# An antibody Fv on the surface of an ester cyclase

The surface covered on the ester cyclase of Dehalobacterium formicoaceticum had two parts. An acidic, largely helical stretch lay mostly under the antibody's heavy chain, and a neighbouring helix and its nearby loops lay mostly under the light chain. All structures and binding outcomes here were computed, and none was measured.

Target sequence: MTIEQNKGVIRDLIEENSVDGIDELCALNFVGHLPYFPVPVGKAEFLEFAKMLFTAFPDLNHDIEFQVAENDIVTSCINVSGTHLGEFKVGENEGIPATGNKVEFYDLLIARMENGKAVEIWAQLDALGLLRQLGAPFLK

Starting Fv: VH: EVQLQQSGPDLVKPGASVKISCKTSGYTITDYSMHWVKQSHGKSLEWIGGIRKGGRRTSYNQKFKDKATMTVDKSSSTGYMELRSLTSEDSAVYYCTRDGDDKGMKNIFAYWGQGTLVTVSS VL: DIQMTQTTSSLSASLGDRVTITCSASQGNINQLNWYQQKPDGTVKLLIYYVSILYSGVPSRFSGSGSGTDYSLTISNLEPEDIATYYCQQTFSYPMTFGGGTKLEIK

Predicted starting complex, target first:
């Protein structure tokens, strides 16, 4: 796969922002280094995290500011926005019920590619900033 | 003004194929996903599938994966759905829809075609 | 697959009535749930999206609510033009699915 093809696959993954896109464009042996998870997770956990985001922000939008790529690595700088209209809950932590707040934050997503699919991602977002926008005073 | 204009009714024989058109105006067809919906006589709506990025990405309901083929012709701003190996169970009204409104809200069928009646008879 | 159930297949009501149409999902926390109106001539229009947000140009007598697995569409002051069949739809997960529809008739 060329660098431009890999950038295209990751652009589709980000912009479609869907469970179906993750299922198709991520490999079966996928490994995700996701926000709020202390250890790397598999594809099933990534799908559940995505479902949680769609529940919390049904209008979730990803606007790619830029992408850079070298060899099998694609890095995307993403402006993420949405409205908090459902519960935001990661794992067994106490969830944050809908607030109606609009949110906006950046996400840096690094993907390692193999055979036109994402085999590993690192997602770094402003996790404290997002929780602050949701009105979460428990950040001690 | 966004409009989706579907082709007229079809009377077709079992085993044949039919191709329904959905001509769009008021927007760029490749900027939005087009979806197709089946409504059998007096019954609920069934999602057939969606086609996005001018055909680069498609998603089919598994029920229809071997029955329907969706395409888009950018030059005529027209989407198509071909139904093959027709049986009486394919007799229905078929709708095309545009996913998304003009404000960027997604996963909502904001605009619908008028429907195309397909009748499969002997 | 997420199943959407509208247990009431038809309703009769008088003009001016408050009408509530219900929809249940086989899985909870579906925040991408829409309501559509299909007129007798087959014309389909979006009424409510994301559970409770009124689509542009839809009369304010329509409202949506719900959480968990249970959702509803309410018409607060039934008008003659509201003769239609109403469908809920989830777009949270593929395949997208619709409820069975509730036909509203005016006495």
């Amino acid at each position: 796969m060329t660098i431009e093809q890999n950038k295209g696959v990751i652009r589709d993954l980000i912009e479609e922002n869907s469970v179906d896109g993750i299922d198709e464009l991520c490999a079966l042996n996928f490994v995700g280094h996701l926000p709020y998870f202390p250890v790397p997770v598999g594809k099933a956990e990534f799908l559940e995290f995505a479902k949680m985001l769609f529940t919390a922000f049904p209008d979730l939008n990803h606007d790619i500011e830029f992408q850079v790529a070298e060899n099998d690595i694609v890095t995307s700088c993403i402006n993420v926005s949405g409205t908090h209209l459902g519960e935001f809950k990661v794992g067994e932590n106490e969830g944050i019920p809908a607030t109606g707040n609009k949110v906006e934050f950046y996400d840096l997503l690094i993907a390692r590619m193999e055979n036109g699919k994402a085999v590993e991602i690192w997602a770094q977002l402003d996790a404290l900033g997002l929780l602050r926008q949701l009105g979460a005073p428990f950040l001690k | 003004e966004v409009q989706l204009q579907q082709s007229g009714p079809d009377l077709v024989k079992p085993g044949a194929s039919v191709k329904i058109s959905c001509k769009t105006s008021g927007y760029t067809i490749t900027d939005y996903s087009m979806h197709w919906v089946k409504q059998s006589h007096g019954k609920s709506l069934e999602w057939i599938g969606g086609i996005r990025k001018g055909g680069r990405r498609t998603s089919y309901n598994q029920k229809f994966k071997d029955k329907a083929t969706m395409t888009v012709d950018k030059s005529s701003s027209t989407g198509y759905m071909e139904l093959r190996s027709l049986t009486s169970e394919d007799s229905a009204v078929y709708y095309c829809t545009r996913d998304g409104d003009d404000k960027g809200m997604k996963n909502i069928f904001a605009y619908w075609g008028q429907g195309t009646l397909v009748t499969v008879s002997s | 697959d997420i199943q959407m159930t509208q247990t009431t297949s038809s309703l009769s009501a008088s003009l001016g009535d408050r009408v509530t149409i219900t929809c249940s999902a086989s899985q909870g926390n579906i925040n991408q749930l829409n309501w559509y109106q299909q007129k007798p001539d087959g014309t389909v229009k979006l009424l409510i999206y994301y559970v409770s947000i009124l689509y542009s140009g839809v009369p304010s007598r329509f409202s949506g609510s719900g959480s968990g697995t249970d959702y509803s569409l309410t018409i607060s002051n039934l008008e003659p033009e509201d003769i239609a069949t109403y469908y809920c739809q989830q777009t949270f997960s593929y395949p997208m699915t619709f409820g069975g529809g509730t036909k509203l008739e005016i006495k």

Numbering is sequential along each chain. Binder residues are marked heavy or light, and unmarked residues belong to the target. Each step mutated the incumbent, the best design up to that point.

## CDR-H2 and the acidic helices

In step 1, heavy R57->Y with light I53->T made a far poorer predicted binder than the incumbent. Heavy R57 had lain against D12, E16 and L25 and formed salt bridges with E16 and E24, whereas light I53 had only grazed L85. The variant could not be placed reliably. Tyrosine lacks the charge to pair with those acids, which plausibly contributed.

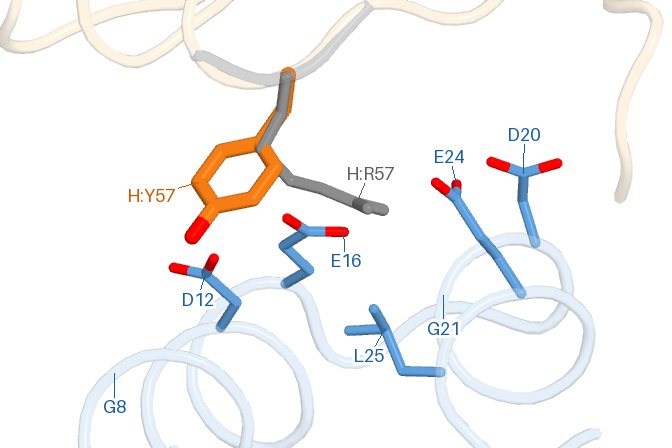
Heavy R57->Y is overlaid on the earlier pose near D12, E16, E24 and L25, with the old side chain gray, the new one orange and target residues blue. Each close-up shows one of several predicted models, with close polar atoms joined by dashes; the text goes by what most predictions agree on, which may be fewer bonds.

Step 2 combined heavy R52->Q and heavy R57->W. The computed verdict was a severely impaired binder, with no dependable pose. Heavy R52 had packed and paired with E16, so these mutations together probably deprived that glutamate of its countercharge.

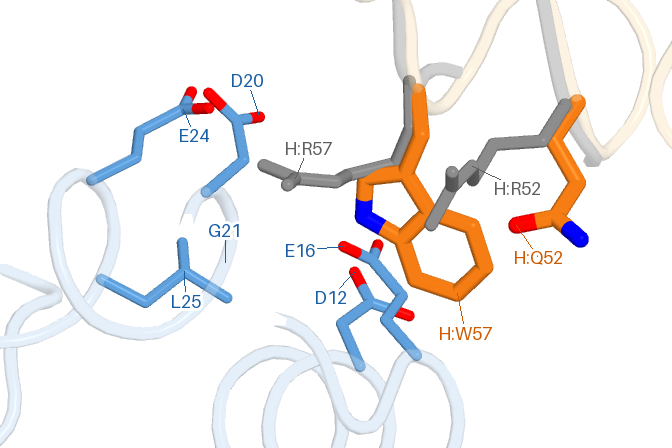
Heavy R57->W and heavy R52->Q are overlaid on the earlier pose beside D12, E16 and E24.

Step 3, heavy R57->E with light N31->Q, was a predicted loser by a wide margin. Light N31, in CDR-L1, had hydrogen-bonded to the backbone of T55 and L85. No trustworthy pose emerged. A glutamate among acids may have been repelled, and the longer glutamine may have fitted the backbone site poorly.

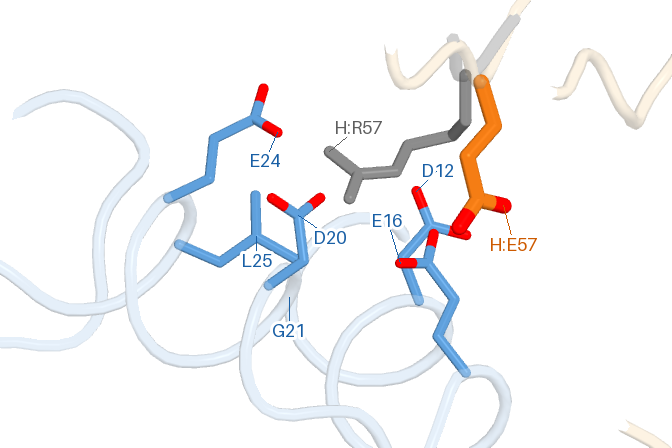
Heavy R57->E is superimposed on the earlier pose among D12, E16, D20 and E24.

## Around D20 and D12

The variant of step 4, heavy S59->K with light Q32->W, was expected to bind far less tightly than the incumbent. The serine had hydrogen-bonded to D20, and the glutamine had rested on P58. Both replacements were larger, so crowding was possible, but the pose was too uncertain to show it.

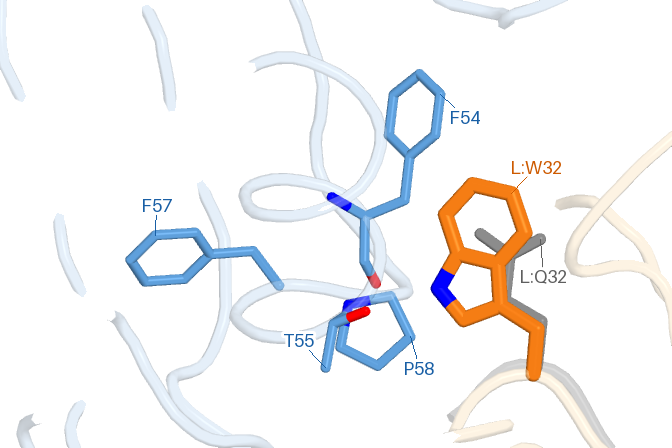
Light Q32->W is overlaid on the earlier pose near F54, T55 and P58.

In step 5, heavy R56->K with light N29->H made a much poorer binder in the prediction. Heavy R56 had formed a salt bridge with D12, while light N29 had merely brushed T55. The variant found no convincing placement. Lysine keeps the charge but lacks arginine's reach and broad hydrogen-bonding head, which may have mattered.

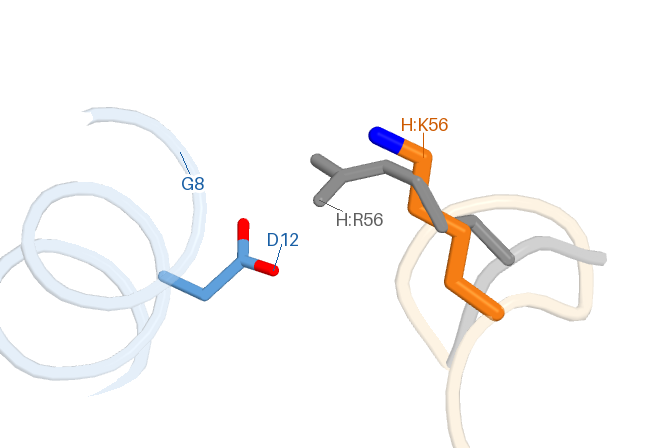
Heavy R56->K is shown with G8 and D12.

Step 6 paired heavy D101->E with light Y94->F. The computed verdict was a greatly improved binder, which replaced the starting design as incumbent. In CDR-L3, light F94 packed on D20 as the tyrosine had, and its backbone now hydrogen-bonded to that residue. Heavy position 101 made no lasting contact before or after.

Elsewhere in CDR-H3, heavy K103 gained packing on N61 and a salt bridge with D63, and heavy K106 bonded to the backbone of E16. Heavy R57 stopped packing on E16, and heavy S59 lost its bond to D20. Closer engagement of CDR-H3 may explain the gain, though neither mutation could be credited alone.

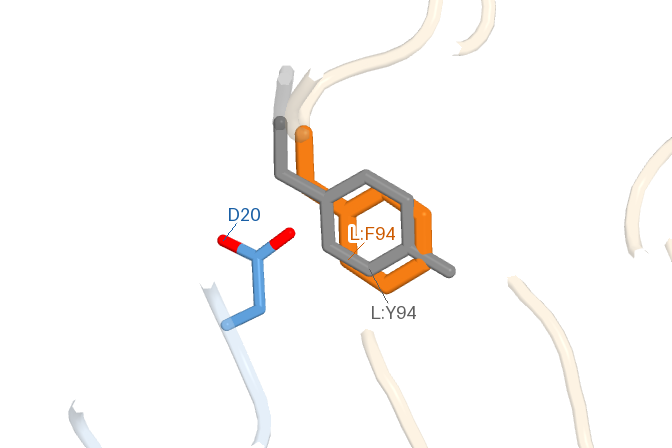
Light Y94->F is shown beside D20.

## The light loops near T55 and L85

Step 7, light N29->H with light N31->Y, was a loser for predicted binding. Light position 29 kept its backbone hydrogen bond to T55. Light Y31 lay against T55, P58 and G86 but gave up the asparagine's bonds to the backbone of T55 and L85. The ring's packing apparently did not repay that loss, even with a new bond from heavy K106 to the E15 backbone.

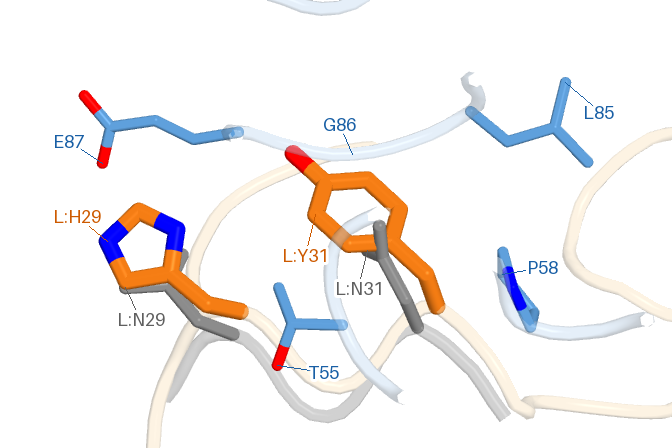
Light N31->Y and light N29->H are shown with T55, P58, L85 and G86.

The variant of step 8, heavy I108->P with light S52->F, was expected to bind more tightly and became the incumbent. Neither original residue had held a stable contact. The proline made none either, and the phenylalanine only skimmed L85.

The pose shifted, however. Heavy K106 exchanged its bond to the E16 backbone for packing on S18 and a salt bridge with D20. Light N31 gained packing on P58, while light Y50 lost a hydrogen bond to that residue's backbone. The benefit seemed indirect, perhaps arising from proline restricting CDR-H3, but the mutations were not separated.

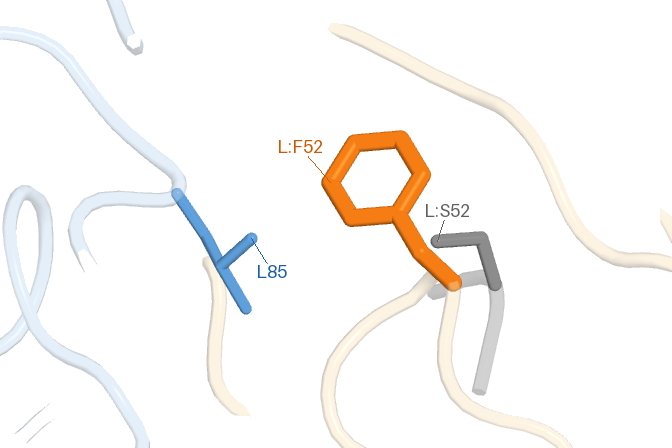
Light S52->F is shown beside L85.

## CDR-H3 and its neighbours

In step 9, heavy R57->G with heavy D102->E made a poorer predicted binder than the incumbent. Glycine surrendered the arginine's packing and its salt bridges, by then with D12, E16 and E24. Heavy position 102 had no steady contact in either form. As the pose moved, heavy R52 paired with E24 and heavy R56 packed on D12, perhaps in partial compensation, but heavy K106 let go of S18 and D20.

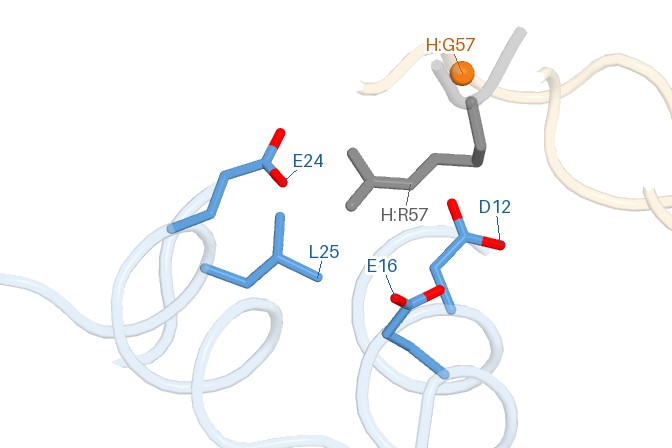
Heavy R57->G is shown with D12, E16, E24 and L25.

Step 10 introduced heavy G104->R and light F94->R. The modelled verdict was a badly impaired binder. Light R94 kept the existing contacts with D20 and added a salt bridge, while heavy position 104 went from grazing E15 and E16 to grazing D59 and N61. Heavy K106 left S18 and D20 for the E15 backbone, and heavy R57 lost its bridge to D12. The added charges may thus have displaced existing ion pairs.

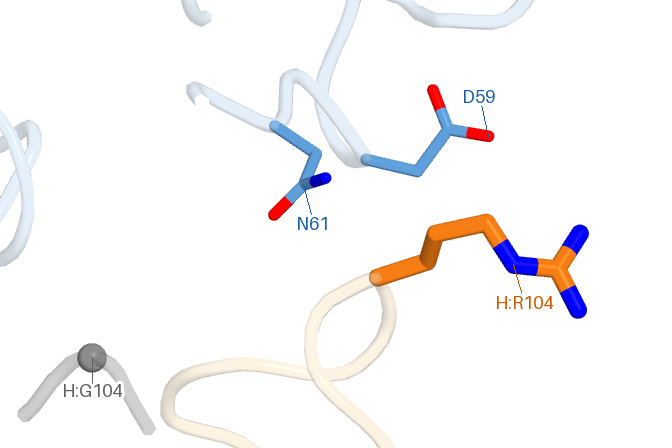
Heavy G104->R is shown near D59 and N61, with the old binder laid onto the new pose.

Step 11, heavy D102->N with light I53->L, was about neutral for predicted binding, and the incumbent stayed. The asparagine came into faint contact with N61, the leucine lost a faint contact with L85, and heavy M105 gained a backbone-to-backbone hydrogen bond with E16. Both mutated sites appeared peripheral enough to tolerate similarly sized residues.

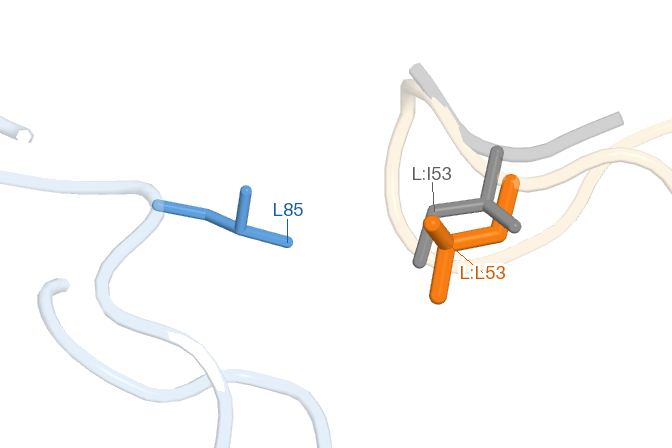
Light I53->L is shown beside L85.

## CDR-L3 against K51, F54 and D20

The variant of step 12, light Y50->H with light F92->L, was expected to bind far less tightly. Histidine preserved the tyrosine's packing on P58 and D59. Light F92 had rested against K51 and F54, but leucine only brushed V19, D20 and F54, suggesting that the broad ring filled this site better.

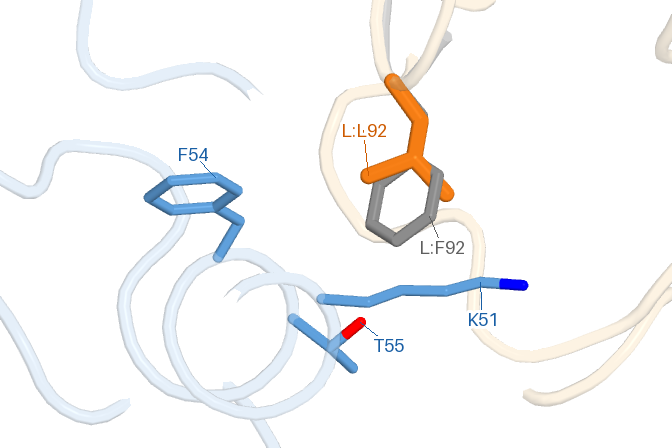
Light F92->L is shown with K51, F54 and T55.

In step 13, heavy R52->Y with light F92->L made a far poorer modelled binder. The arginine's salt bridges with E15 and E16 gave way to a hydrogen bond to E15 and packing on E16, and heavy R57 lost its bridge to D12. Leucine again left K51 and scarcely reached F54. Losses on either chain could have been responsible.

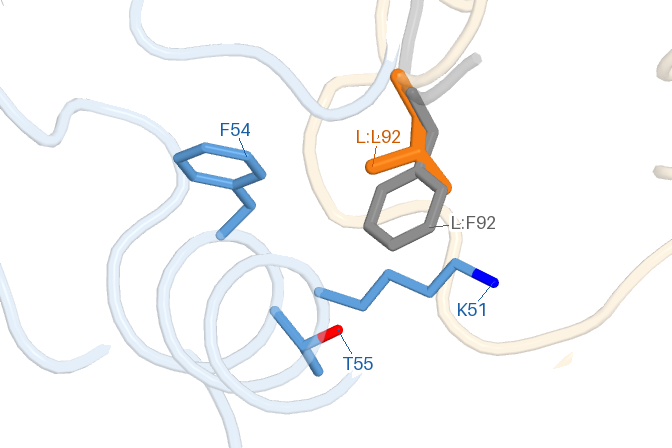
Light F92->L is drawn near K51, F54 and T55.

Step 14 joined heavy R57->K to light F94->P. The computed verdict was a severely impaired binder that could not be positioned with confidence. Lysine may not have spanned D12, E16 and E24 as arginine did. Proline lacks a backbone NH and may have disrupted the hydrogen bond to D20.

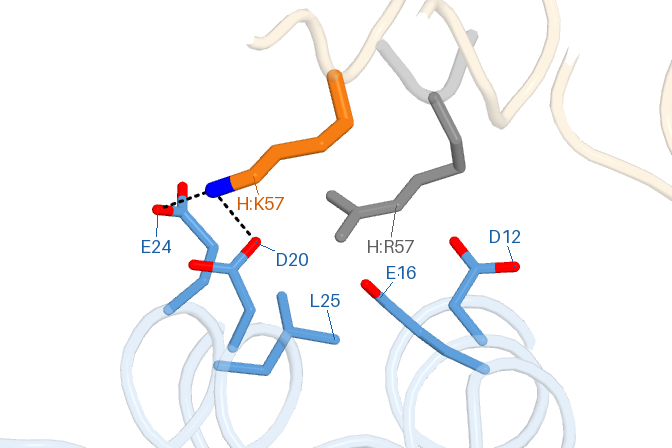
Heavy R57->K is shown with D12, E16, E24 and L25.

## The whole interface

The best design came from step 8 and carried heavy D101->E, heavy I108->P, light S52->F and light Y94->F. It was predicted to bind far better than the start, with a confidently modelled interface.

Final Fv: VH: EVQLQQSGPDLVKPGASVKISCKTSGYTITDYSMHWVKQSHGKSLEWIGGIRKGGRRTSYNQKFKDKATMTVDKSSSTGYMELRSLTSEDSAVYYCTRDGEDKGMKNPFAYWGQGTLVTVSS VL: DIQMTQTTSSLSASLGDRVTITCSASQGNINQLNWYQQKPDGTVKLLIYYVFILYSGVPSRFSGSGSGTDYSLTISNLEPEDIATYYCQQTFSFPMTFGGGTKLEIK

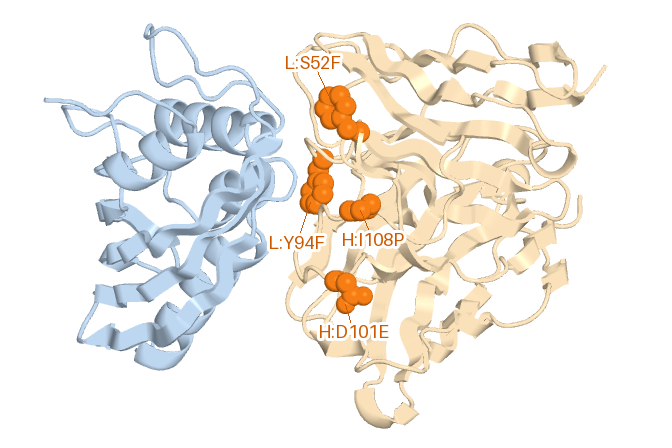
The final complex is shown with the target pale blue, the binder pale orange and the side chains that differ from the start as orange spheres.

The predictions favored positive side chains placed precisely against the acidic helices: heavy R52 at E15 and E16, heavy K53 at E15, heavy R56 at D12, heavy R57 across D12, E16 and E24, and heavy K106 at D20. On the other chain, they favored a small amide at light N31 for the backbone of T55 and L85, with light Q32 and light Y50 against P58. Aromatic rings were preferred at light F92, on K51 and F54, and at light F94, whose backbone also bonded to D20.

Because mutations came in pairs, these preferences remain inferences. The predictions argued against replacing the CDR-H2 arginines, enlarging light N31 or light Q32, shrinking light F92, or adding positive charge merely because an acid lay nearby.